# Reading a Nanobody Interface on a VRR-NUC Domain

## The two chains

The target is a VRR-NUC domain-containing protein from Pseudomonadota, and the chain shown may be only one domain of it. The binder is a nanobody, a single antibody domain that makes contact mainly through three loops, CDR1, CDR2 and CDR3. Residues are numbered sequentially along each chain as shown, not by an antibody scheme.

Target: MMTVEKDIEKYLIKRAKEIGALVRKCQWVGHNHCPDRILMLPHMTLWVEVKAPKQKPRAGQQREHERMRQHGQWVTVVASRADVDCLIAKLNDSES

Starting nanobody: EVQLVESGGGLVQAGGSLRLSCVASGITISGRNMAWYRQPPGNERDWVATIYRRLTQYADSVKGRFTVSRDNAKNTLYLQMNSLEPEDTATYYCWDKQENIWGQGTLVTVSS

Co-folded model of the target and the binder:
């Protein structure tokens, strides 16, 4: 049986591939709190943490995410199919 | 040939607002992966905000107070800074992450 979190992750993978991203599952070796997925685009690499609806990253994850952002990484959280759709729209829009 | 020129810095009292501009030439900024950094006096350069397409991301220390945006018609990246604090005092730099080009910076001083 697929959890709500797994359903959201599967949807993220599908939508990211539709805009041409290379998607991989990630885990740190020897460290905690790696985001779930990396999305690679020609000019942008994005790390995505997937949460069940209304859940937020734990404190340790938030600290790791901020450290990653301070090192030039894009790190975002999705907690619904709607969050995924919003993210994909922002990545696919030239701001015209 | 690519050049970024920041402007809009100056002296402002705590609680005030300021908008920085970064005018680009040699590239079209629309959709590009670009960032603002700042260097406080005597310290290293710190990340402030990044923009790619319509996606934005902010350092925790400025979230809710600063907004990055761009005007494609003017080929200009902006940083709107509200509720300024003395700790925001720094030289602010615009960075094009795709060409790895930095501007020369604009000084912001926030007095208490």
């Amino acid at each position: 049986m697929m959890t709500v979190e797994k359903d959201i992750e599967k949807y993220l993978i599908k939508r990211a591939k539709e805009i041409g991203a290379l998607v991989r599952k990630c885990q740190w070796v020897g460290h905690n709190h790696c985001p779930d997925r990396i999305l690679m685009l020609p000019h942008m690499t994005l790390w995505v943490e997937v949460k069940a609806p209304k859940q937020k990253p734990r404190a340790g994850q938030q600290r790791e995410h901020e450290r990653m952002r301070q090192h030039g990484q894009w790190v975002t959280v999705v907690a619904s199919r709607a969050d995924v759709d919003c993210l994909i729209a922002k990545l696919n829009d030239s701001e015209s | 040939e690519v050049q970024l020129v920041e402007s809009g810095g100056g002296l402002v009292q705590a609680g005030g607002s300021l908008r920085l501009s970064c005018v680009a030439s040699g590239i079209t900024i629309s959709g590009r992966n670009m960032a603002w950094y700042r260097q406080p006096p005597g310290n290293e350069r710190d990340w402030v905000a990044t923009i790619y397409r319509r996606l934005t991301q902010y350092a925790d220390s400025v979230k809710g107070r600063f907004t990055v945006s761009r005007d494609n018609a003017k080929n200009t990246l902006y940083l709107q800074m509200n509720s300024l604090e003395p700790e925001d005092t720094a030289t602010y730099y615009c960075w094009d992450k795709q060409e790895n080009i930095w501007g020369q910076g604009t000084l912001v001083t926030v007095s208490s």

## The site

The site on the target centers on W74, a large aromatic residue in a loop. Around it lie H43 and M44, the helix residues L87, K90 and L91, and a polar, mostly acidic stretch with D93 and E95. R69, Q70 and E66 sit on another helix at the edge.

In the starting nanobody, CDR2 does most of the work. Y52 and L55 cover the greasy patch around W74, R54 pairs with D93, and Q57 hydrogen-bonds near R69. N33 in CDR1 and K97 in CDR3 add polar contacts, while framework residues D60, R70 and N72 hold the rim.

The structures and the binding outcomes below are all computed, not measured, and an experiment could well disagree with them. Each candidate is compared with the parent sequence, meaning the best design so far, and replaces it only if it is predicted to bind better.

## W74 and the loops around it

What happens with the substitution Q57F? In the parent sequence, Q57 in CDR2 hydrogen-bonds to target R69 and to the backbone of Q73 and V75, and it also rests against R69 and W74.

Prediction: the substitution is damaging. F57 touches L46 and W74 but makes none of the glutamine's hydrogen bonds. The likely reason is that an aromatic ring cannot replace the polar bonds this edge offers. The parent sequence stays.

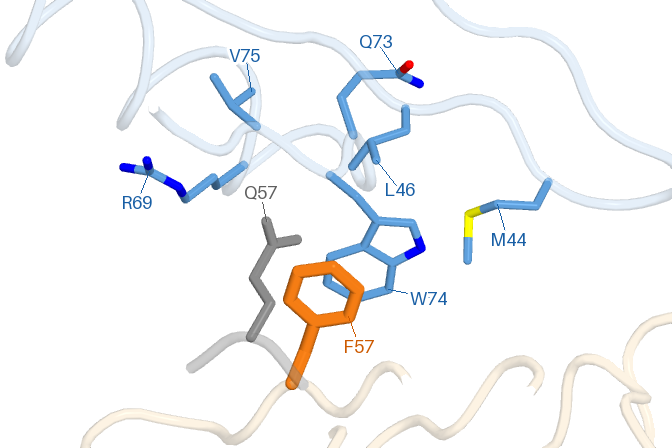
Q57F in close-up, with the old side chain in gray, the new one in orange and target residues M44, L46, R69, Q73, W74 and V75 in blue. Here and below, any dashes link polar atoms that lie close in one sampled model; a bond that most other predictions lack is treated as absent in the text.

What does S30P do? S30 sits in CDR1 and has no steady contact with the target.

Prediction: the substitution is tolerated, with binding expected to be about the same. P30 has no steady contact either, which probably explains why so little changes. The parent sequence is kept.

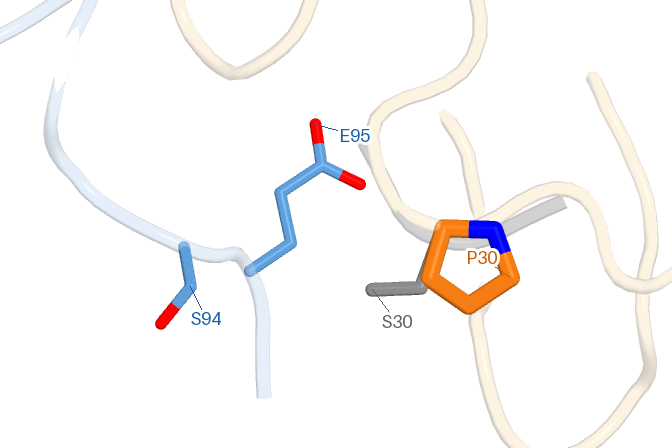
S30P in close-up, with target residues S94 and E95.

How does K97Y fare? K97 in CDR3 hydrogen-bonds through its side chain to the backbone of target G72.

Prediction: affinity decreases. Y97 lies against H43 instead, and the bond to G72 is gone. Elsewhere, N33 gives up its bond to the backbone of H43, and the backbone bonds from R54 to K90 and from D60 to E66 disappear. The lost polar bonds plausibly outweigh the new ring contact. The parent sequence is unchanged.

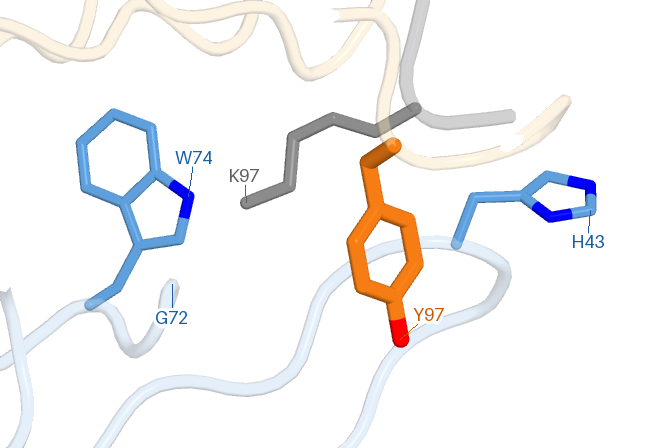
K97Y in close-up, with target residues H43, G72 and W74.

## CDR2 over the greasy patch

What does the pair L55I + A59T do? L55 nestles among target W74, L87 and K90, while A59, further along CDR2, only grazes E66 and Q70.

Prediction: this candidate is much less likely to bind, by the model. I55 touches W74, K90 and L91 but no longer L87. T59 gains hydrogen bonds to E66 and Q70, yet the backbone bonds from R54 to K90 and from D60 to E66 are lost. The two substitutions came together, so neither can be blamed alone. The parent sequence remains in place.

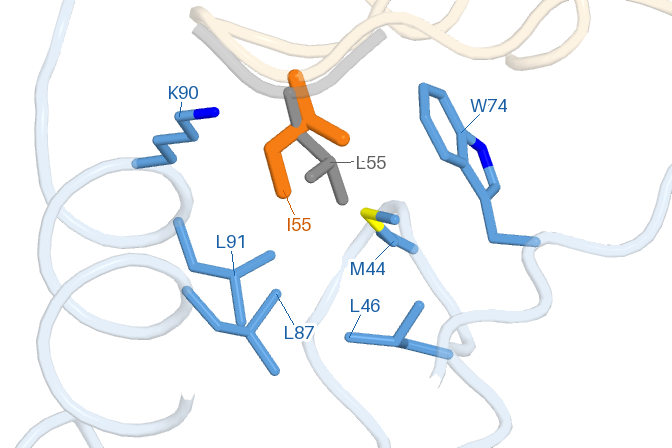
L55I in close-up, with target residues M44, L46, W74, L87, K90 and L91.

What about Y52M + L55F? Y52 in CDR2 covers target M44, W74 and L91, and L55 beside it touches W74, L87 and K90.

Prediction: the pair is strongly damaging. The model offers no reliable placement for either new side chain, so there are no contacts to interpret. Changing the size and shape of two neighbors at once may disrupt how they fit the patch, but the data do not say which matters more. The parent sequence carries on.

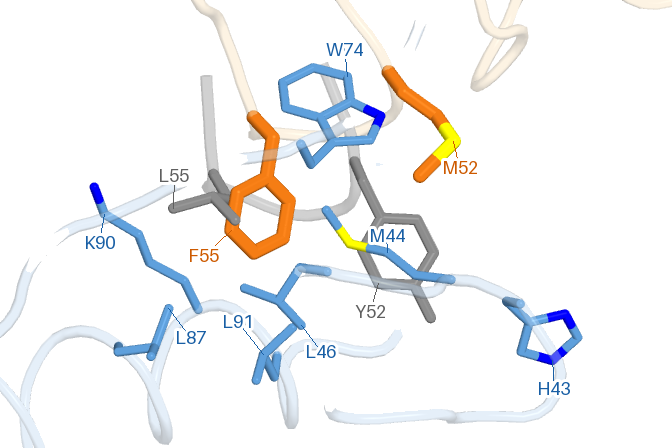
Y52M and L55F in close-up, with target residues H43, M44, L46, W74, L87, K90 and L91.

What follows from Y52S alone? The residue replaced is the same tyrosine, resting on M44, W74 and L91.

Prediction: binding is expected to be far worse. S52 still reaches W74 but not M44 or L91. N33 loses its bonds to H43 and W74, and K97 loses its bond to G72. Serine is small and polar, so it probably leaves much of the greasy surface uncovered. The parent sequence holds its place.

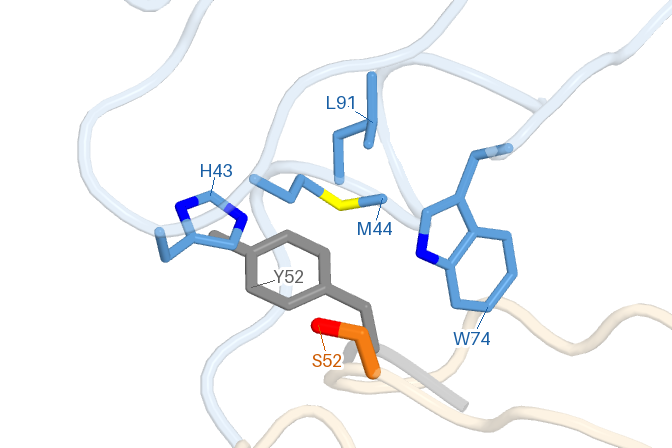
Y52S in close-up, with target residues H43, M44, W74 and L91.

How does I51W turn out? I51 lies in CDR2 and only skims target W74 and E95.

Prediction: affinity falls sharply. W51 makes a fuller contact with E95, and G31 gains a backbone bond to the same residue, but D60 loses its contact and its backbone bond with E66. One inference is that so bulky a side chain pushes the nanobody away from the far edge. The parent sequence is retained.

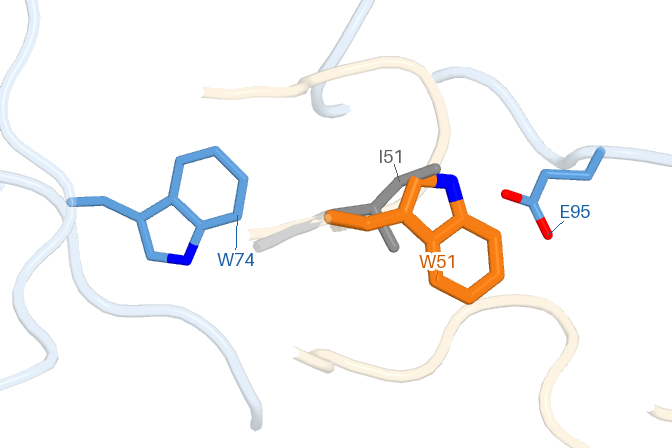
I51W in close-up, with target residues W74 and E95.

And I51L + Q98H? I51 makes only that light contact with W74 and E95, while Q98 in CDR3 rests on H43.

Prediction: the model rates this pair as far less likely to bind. L51 grazes W74 alone, and H98 still rests on H43. The bonds from N33 to W74 and from K97 to G72 are missing, which may contribute. The responsible substitution cannot be singled out. The parent sequence is still the starting one.

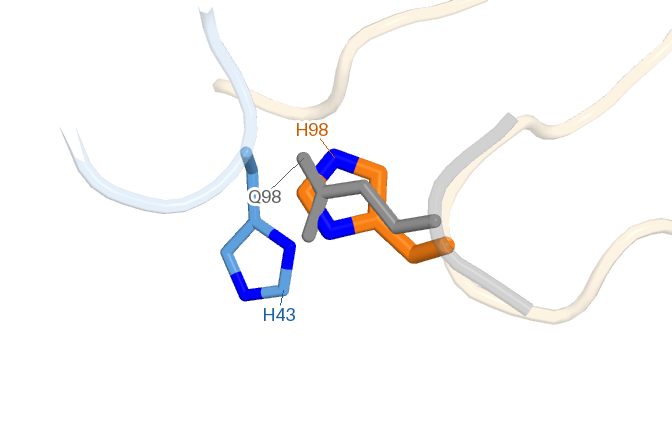
Q98H in close-up, with target residue H43.

## CDR2 beside K90 and D93

What does R54L do? R54 in CDR2 forms a salt bridge with target D93, lies against K90 and D93, and shares a backbone-to-backbone hydrogen bond with K90.

Prediction: the substitution is advantageous. L54 gives up the salt bridge but keeps the backbone bond and the contacts with K90 and D93, and it adds S96. Framework R70 shifts from E95, its salt-bridge partner, to S96. A plausible reason is that leucine removes a positive charge from beside the positive K90. R54L joins the parent sequence.

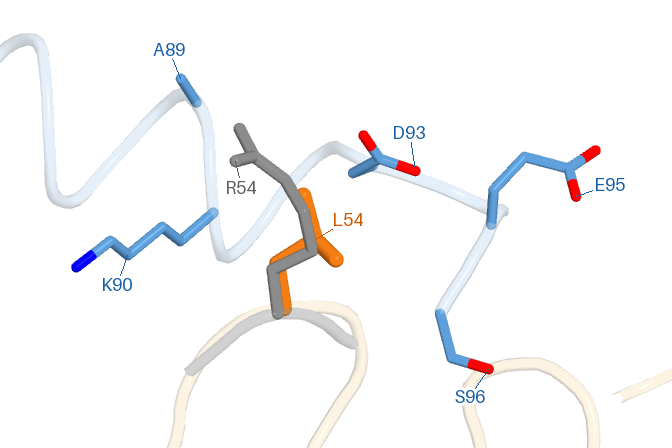
R54L in close-up, with target residues A89, K90, D93, E95 and S96.

What happens with R53K + L55P? In the new parent sequence, R53 lies against target L91 and D93 and hydrogen-bonds through its side chain to their backbones. L55 touches W74, L87 and K90.

Prediction: the pair is severely damaging. No trustworthy pose comes out of the model, so the new contacts are unknown. Proline is rigid and may bend CDR2 out of shape, though the lysine could also contribute. The parent sequence stays with R54L.

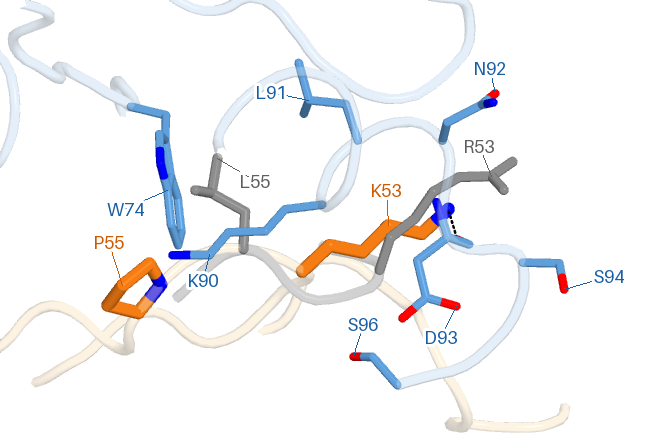
R53K and L55P in close-up, with target residues W74, K90, L91, N92, D93, S94 and S96.

## CDR1 and CDR3 near the end of the target chain

What about S30I + N33E? Both residues are in CDR1. In this parent sequence, S30 hydrogen-bonds through its side chain to the backbone of target S94, and N33 bonds to W74 and to the backbone of H43.

Prediction: the candidate is expected to bind better. I30 rests on E95 and S96. E33 keeps a hydrogen bond to W74 and lies against it, but the bond to H43 is lost. So are K97's bond to G72 and the contacts of L54 and R70 with S96. Fuller contact by the two larger side chains may help, but their shares cannot be separated. Both enter the parent sequence.

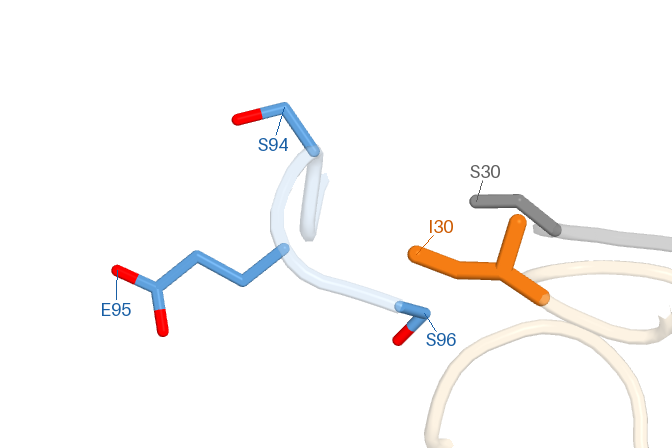
S30I in close-up, with target residues S94, E95 and S96.

Does N100D matter? N100 in CDR3 has no steady contact with the target.

Prediction: it is tolerated, with no real change in computed affinity. D100 also stays clear of the target, so its added negative charge probably has little to act on. The parent sequence is not altered.

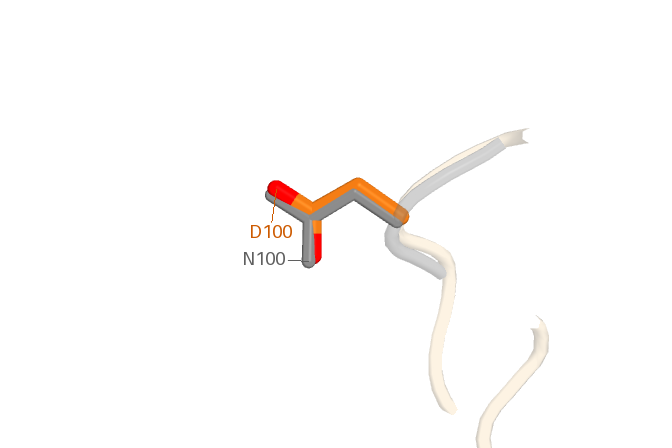
N100D in close-up, with no target residue near enough to be drawn.

What does I30W do? I30 in CDR1 lies against target E95 and S96.

Prediction: the model expects weaker binding. W30 keeps both contacts and even adds a side-chain hydrogen bond to the backbone of E95, so the contacts do not explain the result. The ring may simply be too bulky for this place. I30 remains in the parent sequence.

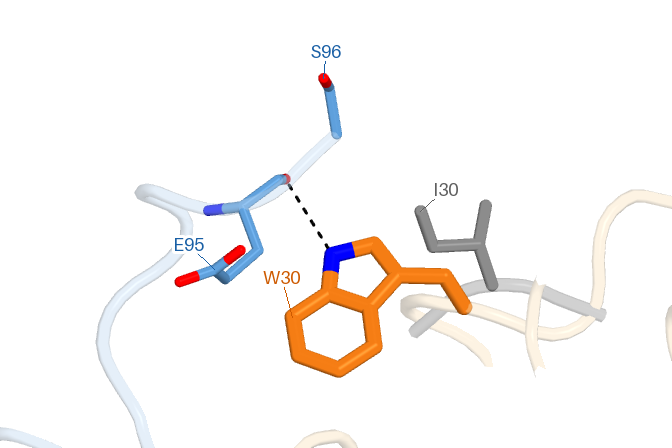
I30W in close-up, with target residues E95 and S96.

## CDR2 and CDR1 on either side of W74

How does L55V fare? In the current parent sequence, L55 rests on target W74 and K90.

Prediction: this single substitution is highly damaging. V55 still touches W74 and K90 and adds L91, while L54 gains E95, so the contact list alone does not account for the drop. Valine is smaller than leucine and may fill the greasy patch less well. L55 is kept.

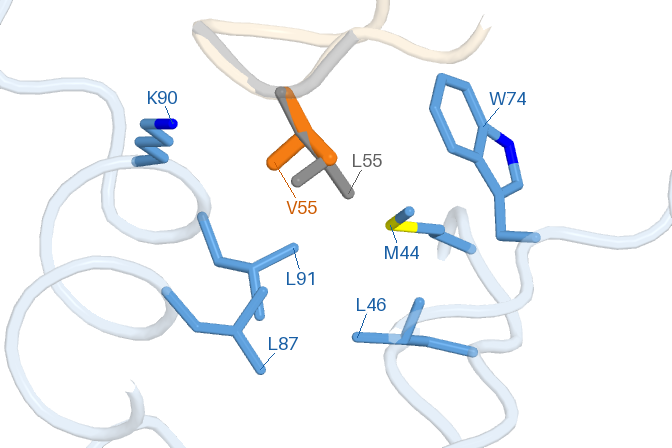
L55V in close-up, with target residues M44, L46, W74, L87, K90 and L91.

What of I30V + L55T? I30 lies against E95 and S96, and L55 against W74 and K90.

Prediction: the pair is far less likely to bind, by the model. The pose is too uncertain to read contacts from. Threonine is smaller and more polar than leucine, so it is the likelier culprit given what L55V alone does, but the pair does not prove it. The parent sequence is unaffected.

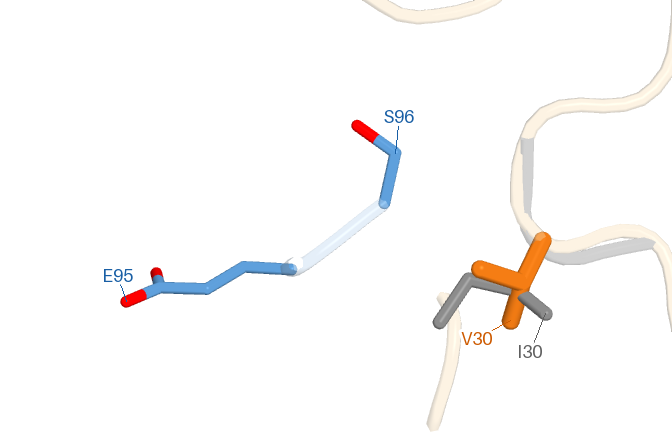
I30V laid onto the earlier design's pose in close-up, with target residues E95 and S96.

What does L54I change? L54 sits against target K90 and D93.

Prediction: affinity decreases. I54 touches the same two residues, Y52 gains a side-chain bond to the backbone of H43, and L55 gains M44. Nothing in these contacts explains the loss. The different branching of isoleucine may suit the spot less well. Leucine stays at 54.

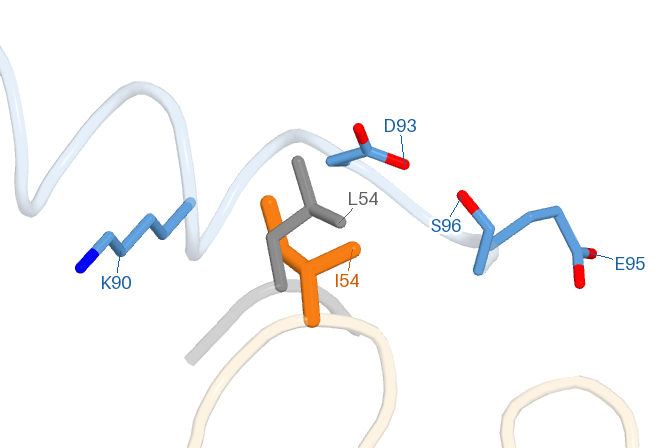
L54I in close-up, with target residues K90, D93, E95 and S96.

What about I51G? I51 barely reaches target W74 here.

Prediction: the substitution is damaging. G51 makes the same faint contact, R53 gains E95 and L55 gains M44, though I30 loses S96. Because residue 51 hardly meets the target, its value may lie in shaping CDR2, and glycine is the most flexible residue. The parent sequence keeps I51.

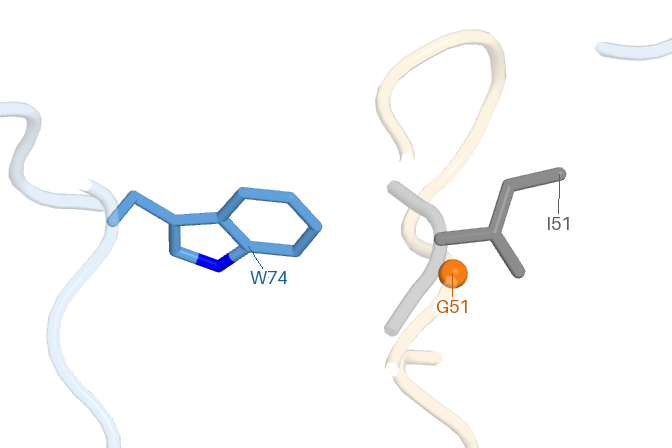
I51G in close-up, with target residue W74.

What does I30E do? I30 rests on target E95 and S96.

Prediction: it is tolerated, with computed binding about level. E30 only brushes E95 and S96. The lighter contact has no visible cost, and the contacts do not say why. Isoleucine is carried forward.

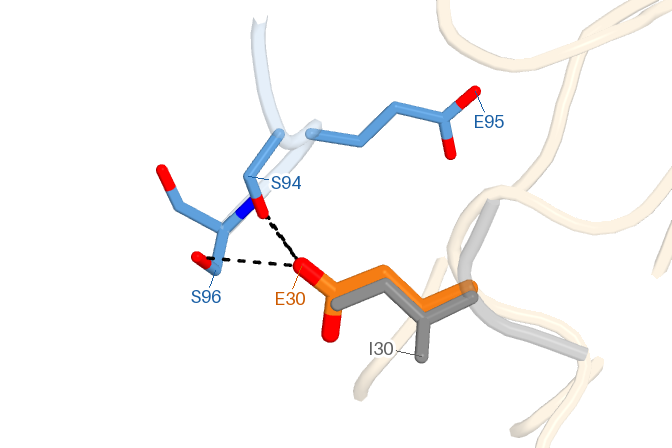
I30E in close-up, with target residues S94, E95 and S96.

And I30R? The isoleucine being replaced makes the same contacts with E95 and S96.

Prediction: the model favors this substitution, with affinity expected to increase. R30 keeps both contacts and adds a side-chain hydrogen bond to the backbone of E95. A positive charge close to the negative E95 is a likely advantage. I30R enters the parent sequence.

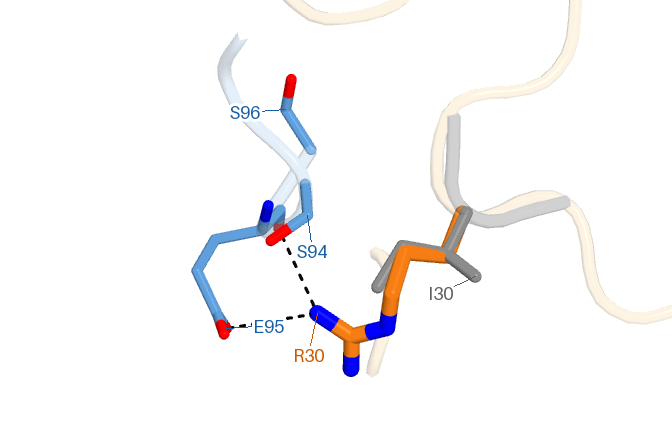
I30R in close-up, with target residues S94, E95 and S96.

## The finished sequence

The best design overall carries S30R, N33E and R54L relative to the starting nanobody, and it is predicted to bind far better than that start. Its modelled interface is confident.

Final nanobody: EVQLVESGGGLVQAGGSLRLSCVASGITIRGREMAWYRQPPGNERDWVATIYRLLTQYADSVKGRFTVSRDNAKNTLYLQMNSLEPEDTATYYCWDKQENIWGQGTLVTVSS

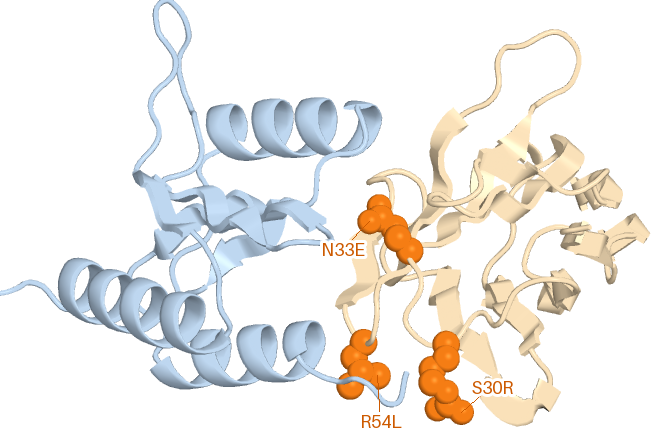
The whole final complex, with the target in pale blue, the binder in pale orange and the side chains that differ from the start as orange spheres.

## What this target wants from a binder

The predictions favor a greasy, well-shaped center with polar contacts around it. At the center, W74 and its neighbors M44, L87, K90 and L91 are covered by Y52 and L55. Position 52 appears to need a broad aromatic side chain, since serine alone is predicted to be far worse. Position 55 favors leucine: valine alone is strongly damaging in the model, and isoleucine, phenylalanine, proline and threonine all appear in pairs that fail badly, though those pairs leave some doubt about each one.

Position 51 hardly touches the target, yet isoleucine is favored there. Tryptophan and glycine are both predicted to hurt, and leucine does poorly in a pair. A residue can matter without much direct contact.

On the R69 side, position 57 favors a side chain that can hydrogen-bond, as glutamine does to the backbone of Q73 and V75. Phenylalanine gives that up. D60 stays in place throughout, with a backbone bond to E66, although its negative charge sits near another one.

Beside K90 and D93, position 54 favors leucine over both arginine and isoleucine. A salt bridge is therefore no guarantee of a better prediction. R53 hydrogen-bonds to the backbone of D93 in the final model, but its only replacement, lysine, was paired with L55P, so its importance is unproven.

Near E95 and S96, position 30 favors a long, positively charged side chain. Arginine is predicted to beat isoleucine, glutamate merely matches it, and tryptophan does worse despite gaining a hydrogen bond. At position 33, glutamate bonds to W74 and belongs to an improved pair, but its own share is unknown.

CDR3 gives weaker guidance. K97Y is predicted to hurt in the starting design, yet a later improved design does without K97's bond to G72, so that bond does not seem essential. Position 100 lies away from the target, and changing it is expected to do little.

The broad advice is to protect the fit of Y52 and L55 around W74, keep the hydrogen bonds at the edge, and place positive charge near E95 rather than beside K90. Bulky rings at 30 or 51, and smaller side chains at 52 or 55, are what the predictions most clearly advise against.